# Reviewing nanobody changes against a prealbumin-like fold protein

The target is a prealbumin-like fold domain-containing protein from Bacillaceae.

Target sequence: EKVTGQFEIVKVDAEDETKVLSDAEFEVYKDGKKVDTLRTDKTGKVISQKLEPGTYTLKETKAPQGYKLLKEEIEVVVEADKVVEVQIENAKEL

Starting nanobody (both chains are numbered sequentially as shown): QVQLVESGGGLVQAGGSLRLSCAASGSISSIKYMGWYRQAPGKQRELVAAILTGNAIQYADSVKGRFTLSRDNAKNTVYLQMNSLKPEDTAVYYCNVKDSGEYWGQGTQVTVSS

Here is the predicted structure of the unmutated complex.
């Protein structure tokens, strides 16, 4: 039986964590190979597909409107039978 | 109030390695973010690496594959292992912690000679 886990992105304004950000897009990589593309919804959230446990890399490919694109890559460790919540922030362009 | 103690900076030749540490102490509630920024002469401060919620780790593209961030939760300490150092990594490195507030260390100089 395969054991899987997930991560959930929570996207917020860098200066106000109560302000959620929709329409951020991320590519998800494992060992250099793209395995998914994710987009935050109106609640600022998106949950990944079920994934084998291990380390994944996230790259933001589209910033929320009015926000700077996140240039940094993010490593997320997926654990068996868990949903790991990752809060990611964007700074406003102006 | 949180206090930060940075150590591990210094002078190293290109291709060399250094390990920075930052220990947080004091009235710590729930650390949301712990990591490193750097500032080179004439440049703006930039993110190097940070541990986020869920133990996710954020790396600047310029350091990924060369720098490794790790954490000792029992000591509220993060470590930045810097390998394959380049002259462009020369900067003052600052520890940054966010919990109920945001805190900065005094900075530690890293100098990479060619």
């Amino acid at each position: 039986e395969k054991v899987t886990g997930q991560f959930e992105i929570v996207k917020v304004d860098a200066e106000d964590e109560t302000k959620v950000l929709s329409d951020a897009e991320f590519e998800v990589y494992k060992d250099g190979k793209k395995v998914d593309t994710l987009r935050t919804d109106k609640t600022g959230k998106v949950i990944s597909q079920k994934l084998e446990p291990g380390t994944y890399t996230l790259k933001e490919t589209k910033a929320p409107q009015g926000y700077k694109l996140l240039k940094e890559e993010i490593e997320v460790v997926v654990e068996a039978d868990k949903v790991v919540e990752v809060q990611i922030e964007n700074a406003k362009e102006l | 109030q949180v206090q930060l103690v940075e150590s591990g900076g210094g002078l190293v030749q290109a291709g060399g390695s250094l390990r920075l540490s930052c220990a947080a102490s004091g009235s710590i509630s729930s650390i949301k973010y712990m990591g490193w920024y750097r500032q080179a002469p004439g440049k703006q401060r930039e993110l190097v690496a940070a541990i986020l919620t869920g133990n996710a780790i954020q790396y600047a593209d310029s350091v990924k594959g060369r720098f490794t961030l790790s954490r000792d939760n029992a000591k509220n300490t993060v470590y930045l292992q810097m390998n394959s150092l380049k002259p462009e990594d020369t900067a003052v490195y600052y520890c940054n912690v966010k919990d109920s507030g945001e805190y900065w260390g005094q900075g530690t100089q890293v100098t990479v000679s060619s």

Every effect reported here rests on a computed assessment of a predicted structure, not on measurement.

## Thr53 to Ser

The starting nanobody is the first reference. Its CDR2 residue Thr53, changed here to Ser, lies against target Gln87 and hydrogen-bonds to that residue's backbone. Predicted binding is reduced, and the mutant cannot be placed reliably. Ser keeps the hydroxyl, so the missing methyl group probably helps with packing or with orienting the bond.

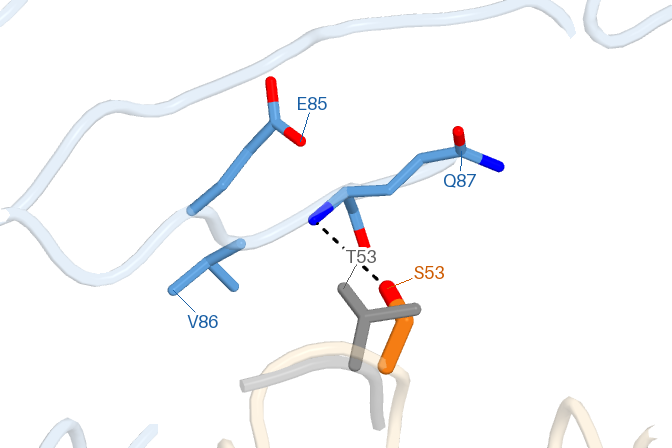
Thr53 to Ser near Glu85, Val86 and Gln87, with the old side chain gray, the new one orange and target residues blue. In every panel, a dashed line is a polar contact in that particular model; the discussion ignores those that don't recur across predictions.

## Leu52 to Tyr, Thr53 to Ile, Gly54 to Asp, Ala56 to His

These CDR2 positions meet a largely hydrophobic target surface: Leu52 touches Ile74, Thr53 bonds to Gln87, Gly54 grazes Val84 and Glu85, and Ala56 rests on Val86. The combination is expected to reduce affinity sharply. No dependable complex emerges. Added bulk and a lost hydroxyl could both contribute, but their effects cannot be separated.

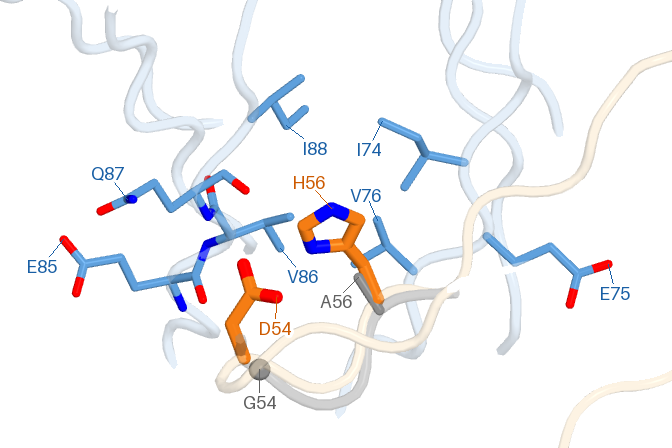
Ala56 to His and Gly54 to Asp, overlaid on the reference pose near target Ile74, Glu85 and Val86.

## Leu52 to Lys

Lys replaces the nanobody's Leu52, which sits against target Ile74. Predicted binding is greatly reduced, leaving the pose uncertain. Although the target is acidic, this spot is nonpolar and probably suits a branched hydrocarbon better than a charge.

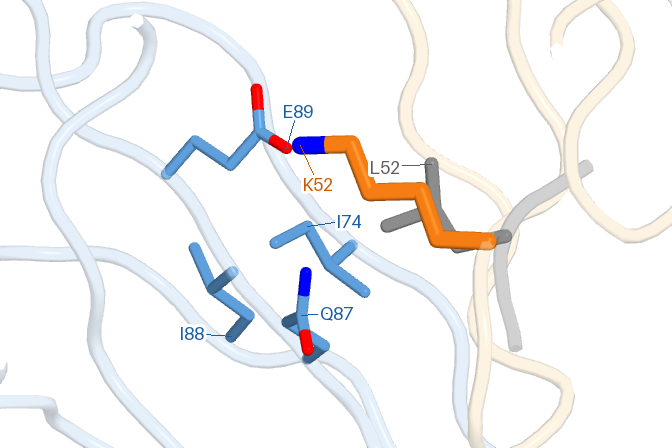
Leu52 to Lys, overlaid on the reference pose beside target Ile74 and Ile88.

## Ala56 to Arg

Ala56, whose methyl group meets target Val86, becomes Arg. A large reduction in affinity is expected. The mutant finds no convincing placement, plausibly because a long, charged side chain cannot fit where the nanobody approaches so closely.

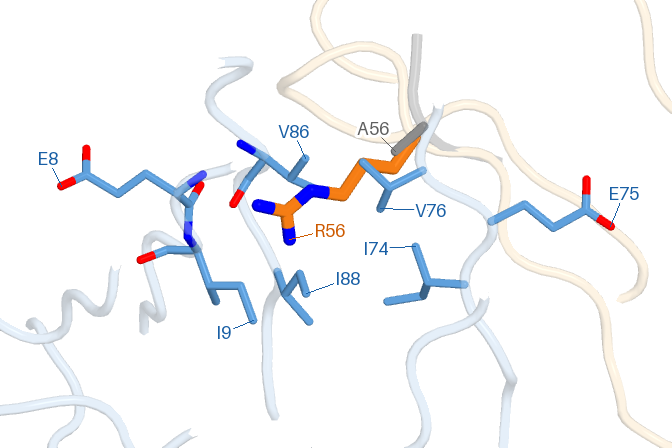
Ala56 to Arg, overlaid on the reference pose near target Ile74, Val76 and Val86.

## Ile57 to Thr

Ile57 in CDR2, which pairs backbone to backbone with target Glu75, becomes Thr. Predicted binding is reduced, and the docking is unresolved. Thr could make the same backbone bond, so the contacts do not explain the loss.

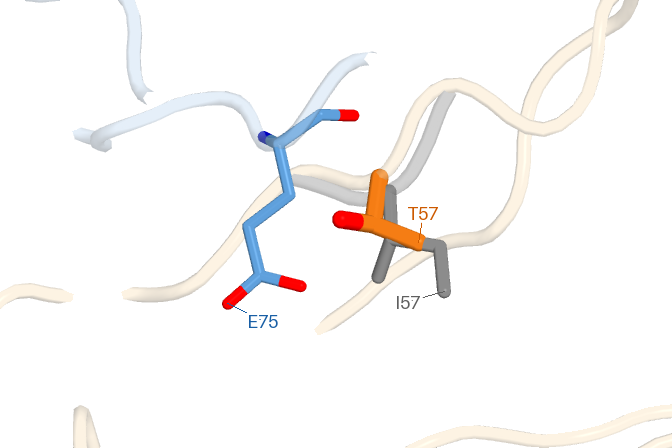
Ile57 to Thr, overlaid on the reference pose beside target Glu75.

## Lys32 to Tyr, Ala56 to Phe, Tyr59 to Lys, Lys98 to Arg

Lys32 in CDR1 and Lys98 in CDR3 form salt bridges with target Glu17 and Glu89, respectively. Ala56 touches target Val86, while Tyr59 in CDR2 pairs with the backbone of target Glu73 and leans on Glu75. These changes are expected to reduce affinity. With no trustworthy pose, the removed charge at 32 and crowding at 56 are only candidate causes.

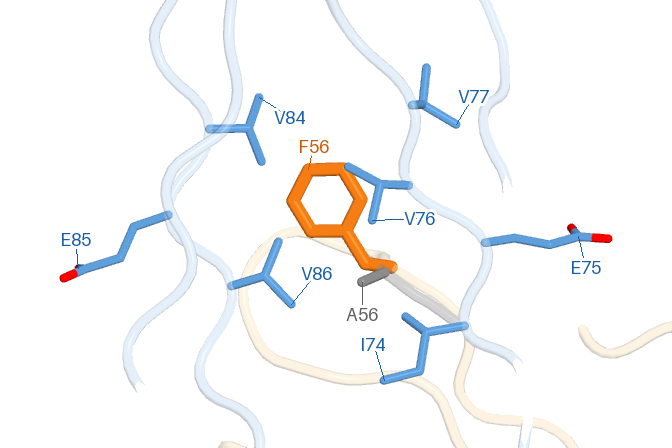
Ala56 to Phe, overlaid on the reference pose near target Val76, Val84 and Val86.

## Tyr59 to Leu

Leu replaces Tyr59, which bonds to target Glu73 through its backbone and contacts Glu75. Predicted binding is reduced, and no clear arrangement results. A wholly nonpolar side chain may sit poorly between these glutamates, but the contacts do not settle the cause.

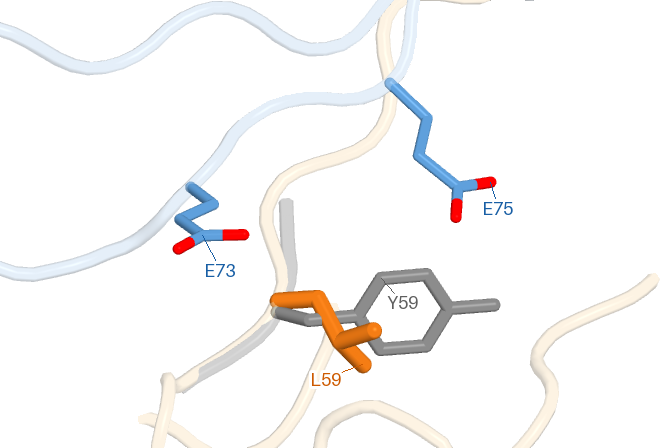
Tyr59 to Leu, overlaid on the reference pose beside target Glu73 and Glu75.

## Tyr33 to Arg

Tyr33 in CDR1, which has no consistent contact with the target, becomes Arg. This change is expected to enhance affinity greatly, and the mutant becomes the reference.

Arg33 forms a salt bridge with target Glu89, already the partner of Lys98. Thr53 gains a hydrogen bond to the backbone of target Glu85, and Lys98 gains one to that of target Ala14, while framework Lys64 loses its bond to target Thr57. The new charge pair probably anchors the nanobody and lets neighboring contacts settle.

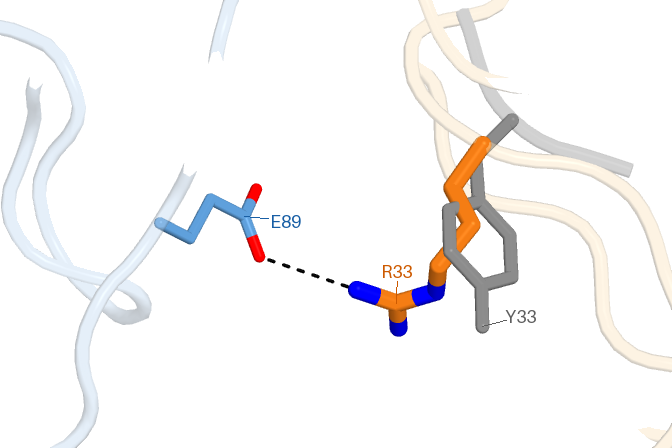
Tyr33 to Arg beside target Glu89.

## Lys32 to Glu, Ala56 to Tyr, Gln58 to Asn, Tyr59 to His

In the reference, Lys32 pairs with target Glu17, Ala56 meets Val86, Gln58 in CDR2 lies across Glu72 and Ile74, and Tyr59 contacts Glu73 and Glu75. Predicted binding is strongly reduced. The complex is poorly defined; repulsion from target Glu17 and another bulky residue at 56 are plausible contributors.

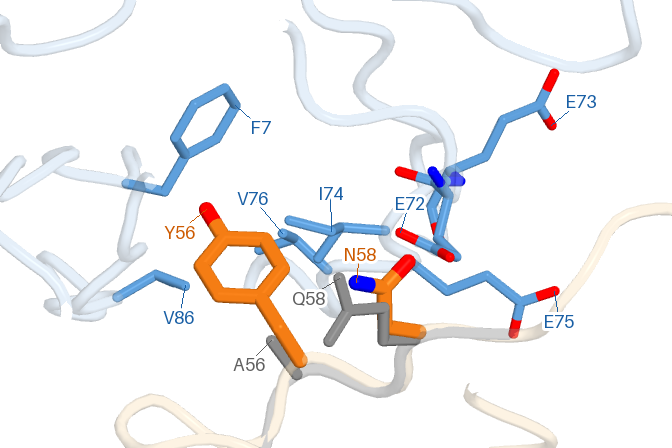
Ala56 to Tyr and Gln58 to Asn, overlaid on the reference pose near target Glu72, Ile74 and Val86.

## Arg33 to Asn, Leu52 to His, Gly54 to Lys, Tyr59 to Arg

Arg33 bridges to target Glu89 and Leu52 touches Ile74, while Gly54 and Tyr59 make backbone bonds with target Glu85 and Glu73, respectively. The mutant is expected to reduce affinity substantially and has no reliable placement. Positive charges added elsewhere apparently cannot make up for disturbing the salt bridge and hydrophobic contact together.

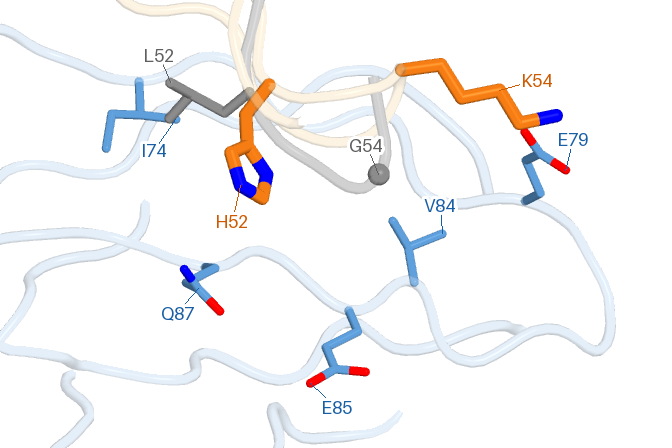
Leu52 to His and Gly54 to Lys, overlaid on the reference pose near target Ile74, Val84 and Glu85.

## Thr53 to Leu

Thr53, now hydrogen-bonded to the backbones of target Glu85 and Gln87, becomes Leu. Predicted binding is heavily reduced, with the pose left in doubt. Leu is larger and has no hydroxyl, which likely makes it a poor partner for exposed backbone groups.

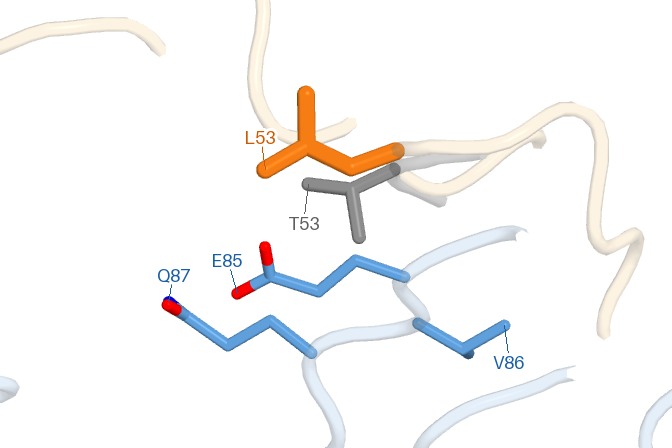
Thr53 to Leu beside target Glu85, Val86 and Gln87.

## Arg33 to Lys, Gly54 to Asn, Ile57 to Thr, Tyr59 to Asp

Arg33 pairs with target Glu89, and Gly54, Ile57 and Tyr59 bond to the backbones of target Glu85, Glu75 and Glu73, respectively. Together the changes are expected to reduce affinity.

Bonds to those backbones persist, and Asn54 lies against target Val84. However, Lys33 only brushes Glu89, and Asp59 brings negative charge near target glutamates. Arg's longer reach may matter at 33, though this mutant does not isolate it.

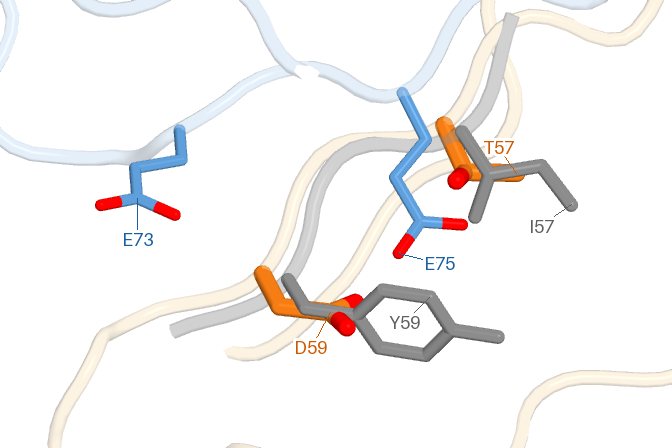
Ile57 to Thr and Tyr59 to Asp beside target Glu73 and Glu75.

## Thr53 to Ser, with Arg33 present

Ser again replaces Thr53, which in this reference bonds to target Glu85 and Gln87 and lies against the latter. Predicted binding is markedly reduced. Ser53 keeps only the bond to the Gln87 backbone, suggesting that Thr's methyl group both supplies packing and holds the hydroxyl in position.

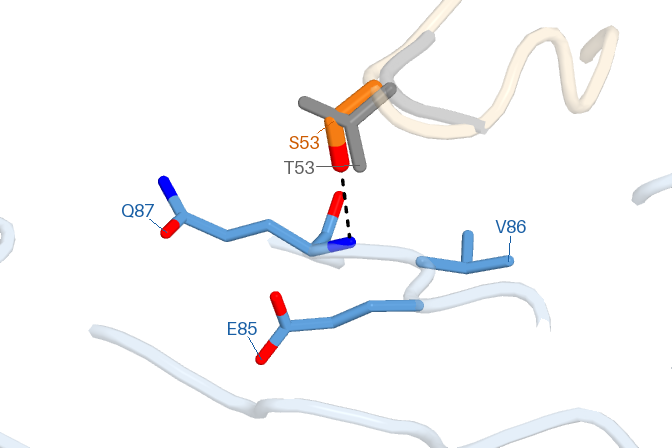
Thr53 to Ser beside target Glu85, Val86 and Gln87.

## Lys98 to Asp

Lys98, which bridges to target Glu89 and bonds to the backbone of target Ala14, becomes Asp. Affinity is expected to be much reduced. No stable placement is found, probably because Asp can replace neither interaction and would repel Glu89.

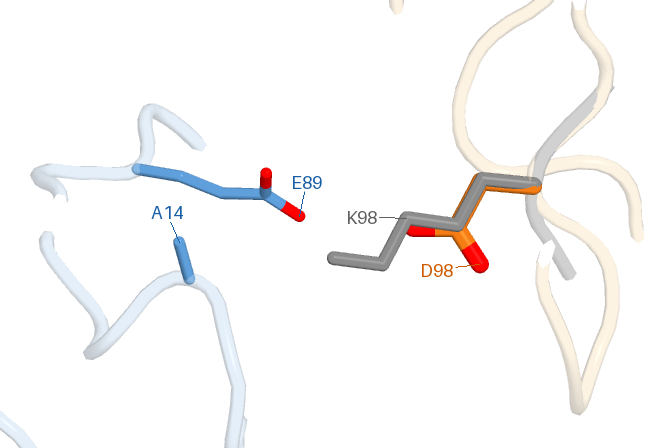
Lys98 to Asp, overlaid on the reference pose near target Ala14 and Glu89.

## Tyr59 to Gln

Gln replaces Tyr59, the backbone partner of target Glu73 and a contact of Glu75. Predicted binding is improved, making this the reference.

Gln59 keeps the backbone bond but gives up the Glu75 contact, and neighboring Gln58 gains a hydrogen bond to target Glu72. The ring is thus dispensable, and a flexible, neutral, polar residue may let this stretch settle better.

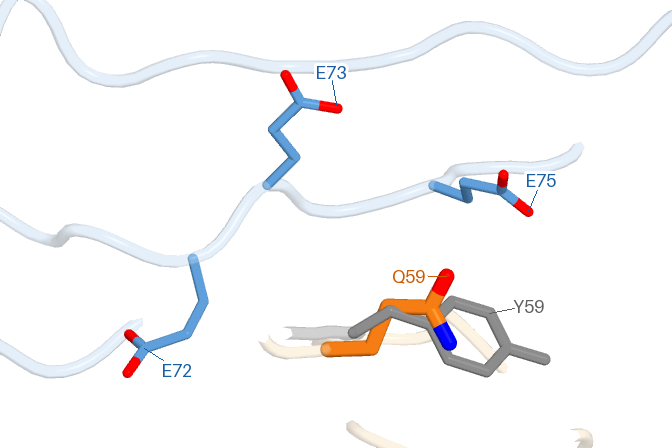
Tyr59 to Gln near target Glu72, Glu73 and Glu75.

## Arg33 to Met, Thr53 to Ser, Gln58 to Met, Gln59 to Tyr

Arg33 holds target Glu89, Thr53 bonds to Glu85 and Gln87, Gln58 contacts Glu72 and Ile74, and Gln59 pairs with Glu73. A steep reduction in affinity is expected.

The nanobody shifts on the target. Met33 meets Val77, Ser53 skims Glu72 through Ile74, Met58 lies among Val76, Val77, Val84 and Val86, and Tyr59 pairs with the Glu85 backbone. Lys98 loses both Ala14 and Glu89. Giving up Arg33 and Thr53 likely loosens the original alignment.

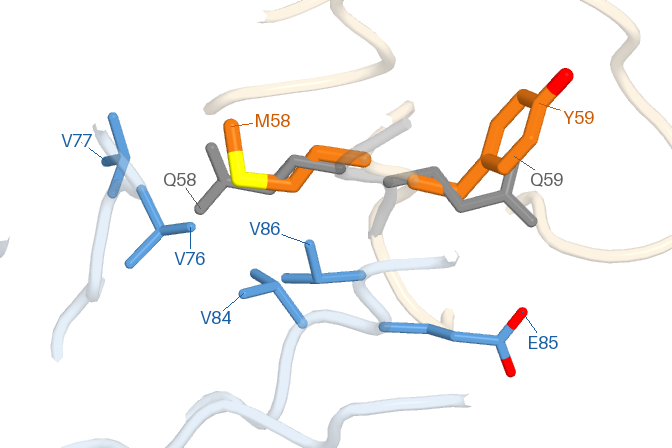
Gln58 to Met and Gln59 to Tyr near target Val76, Val84, Glu85 and Val86, with the old nanobody overlaid on the new pose.

## Ser30 to Asn, Ile57 to Phe, Gln58 to Met, Gln59 to Pro

Ser30 in CDR1 has no lasting target contact. Ile57 and Gln59 pair with the backbones of target Glu75 and Glu73, and Gln58 bonds to Glu72 and touches Ile74. This set is expected to enhance affinity and is carried forward as the reference.

Phe57 keeps the backbone bond and also rests against target Glu75. Met58 loses the hydrogen bond but spreads over target Leu70, Glu72 and Ile74. Pro59, lacking an amide hydrogen, no longer bonds to Glu73, and Asn30 makes no steady contact. Framework Asp61 also ceases to crowd the like-charged target Glu73. Broader packing and less repulsion may outweigh the lost bonds, but no single change can be credited.

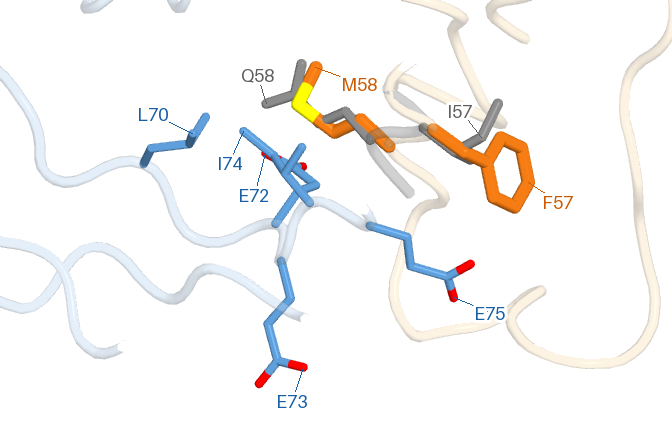
Gln58 to Met and Ile57 to Phe near target Leu70, Glu72, Ile74 and Glu75.

## Leu52 to Asn, Phe57 to Tyr, Pro59 to Tyr, Lys98 to Arg

Leu52 now touches target Ile74 and Val86, Phe57 lies along Glu75, Pro59 grazes Glu72 and Glu73, and Lys98 holds Ala14 and Glu89. Predicted binding is severely reduced, and the placement is unreliable. Polar Asn on the hydrophobic patch is a reasonable suspect, though the other changes may contribute.

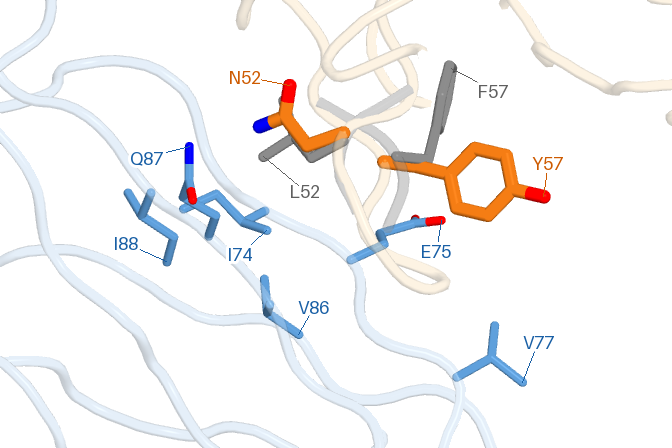
Phe57 to Tyr and Leu52 to Asn near target Ile74, Glu75 and Val86.

## Leu52 to Pro

Pro replaces Leu52, which spans target Ile74 and Val86. This is expected to reduce affinity greatly, and no credible pose remains. Pro is nonpolar, but it probably lacks the reach to cover the patch and may distort CDR2.

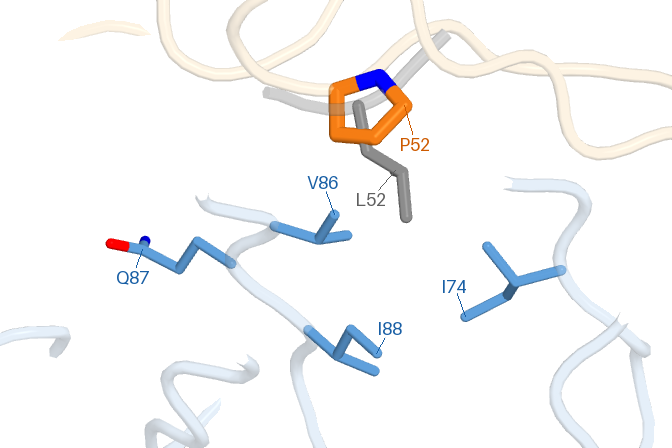
Leu52 to Pro, overlaid on the reference pose near target Ile74 and Val86.

## The resulting design and what the predictions favor

The best design carries Ser30 to Asn, Tyr33 to Arg, Ile57 to Phe, Gln58 to Met and Tyr59 to Pro. Its interface is modelled with confidence, and its predicted binding is greatly improved over the start.

Final nanobody: QVQLVESGGGLVQAGGSLRLSCAASGSISNIKRMGWYRQAPGKQRELVAAILTGNAFMPADSVKGRFTLSRDNAKNTVYLQMNSLKPEDTAVYYCNVKDSGEYWGQGTQVTVSS

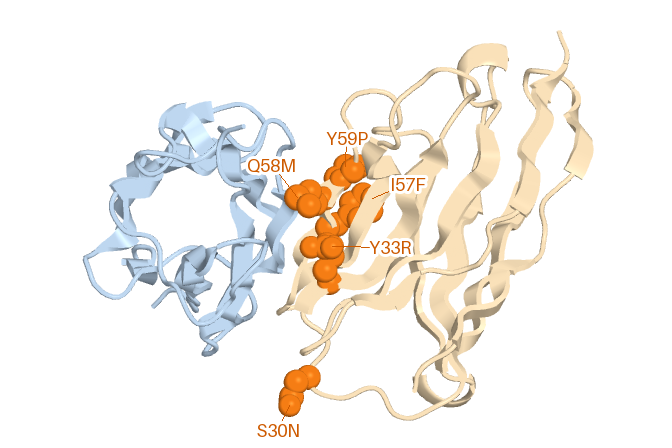
The whole final complex, with the target pale blue, the nanobody pale orange and side chains that differ from the start as orange spheres.

The predictions favor positive charge aimed at specific target glutamates. Nanobody Arg33 and Lys98 converge on Glu89, while Lys32 pairs with Glu17 and Lys64 with Glu73. Arg33 gives the largest predicted gain from a single change.

They also favor a close CDR2 fit along the target's strands: Leu52 over Ile74 and Val86, a small Ala56 against Val86, and Thr53 and Gly54 bonded to the backbone around Glu85 and Gln87. Positions 57 to 59 allow more variety. Phe57 and Met58 cover target Leu70 through Glu75, with Pro59 alongside, although these are supported only as a group. Gln59 helps on its own.

The predictions argue against charge or Pro at 52, either trimming or enlarging Thr53, bulk at 56, Thr at 57 and an acid at 98. Positive charge appears useful where it reaches a target carboxylate, and costly on the hydrophobic patch.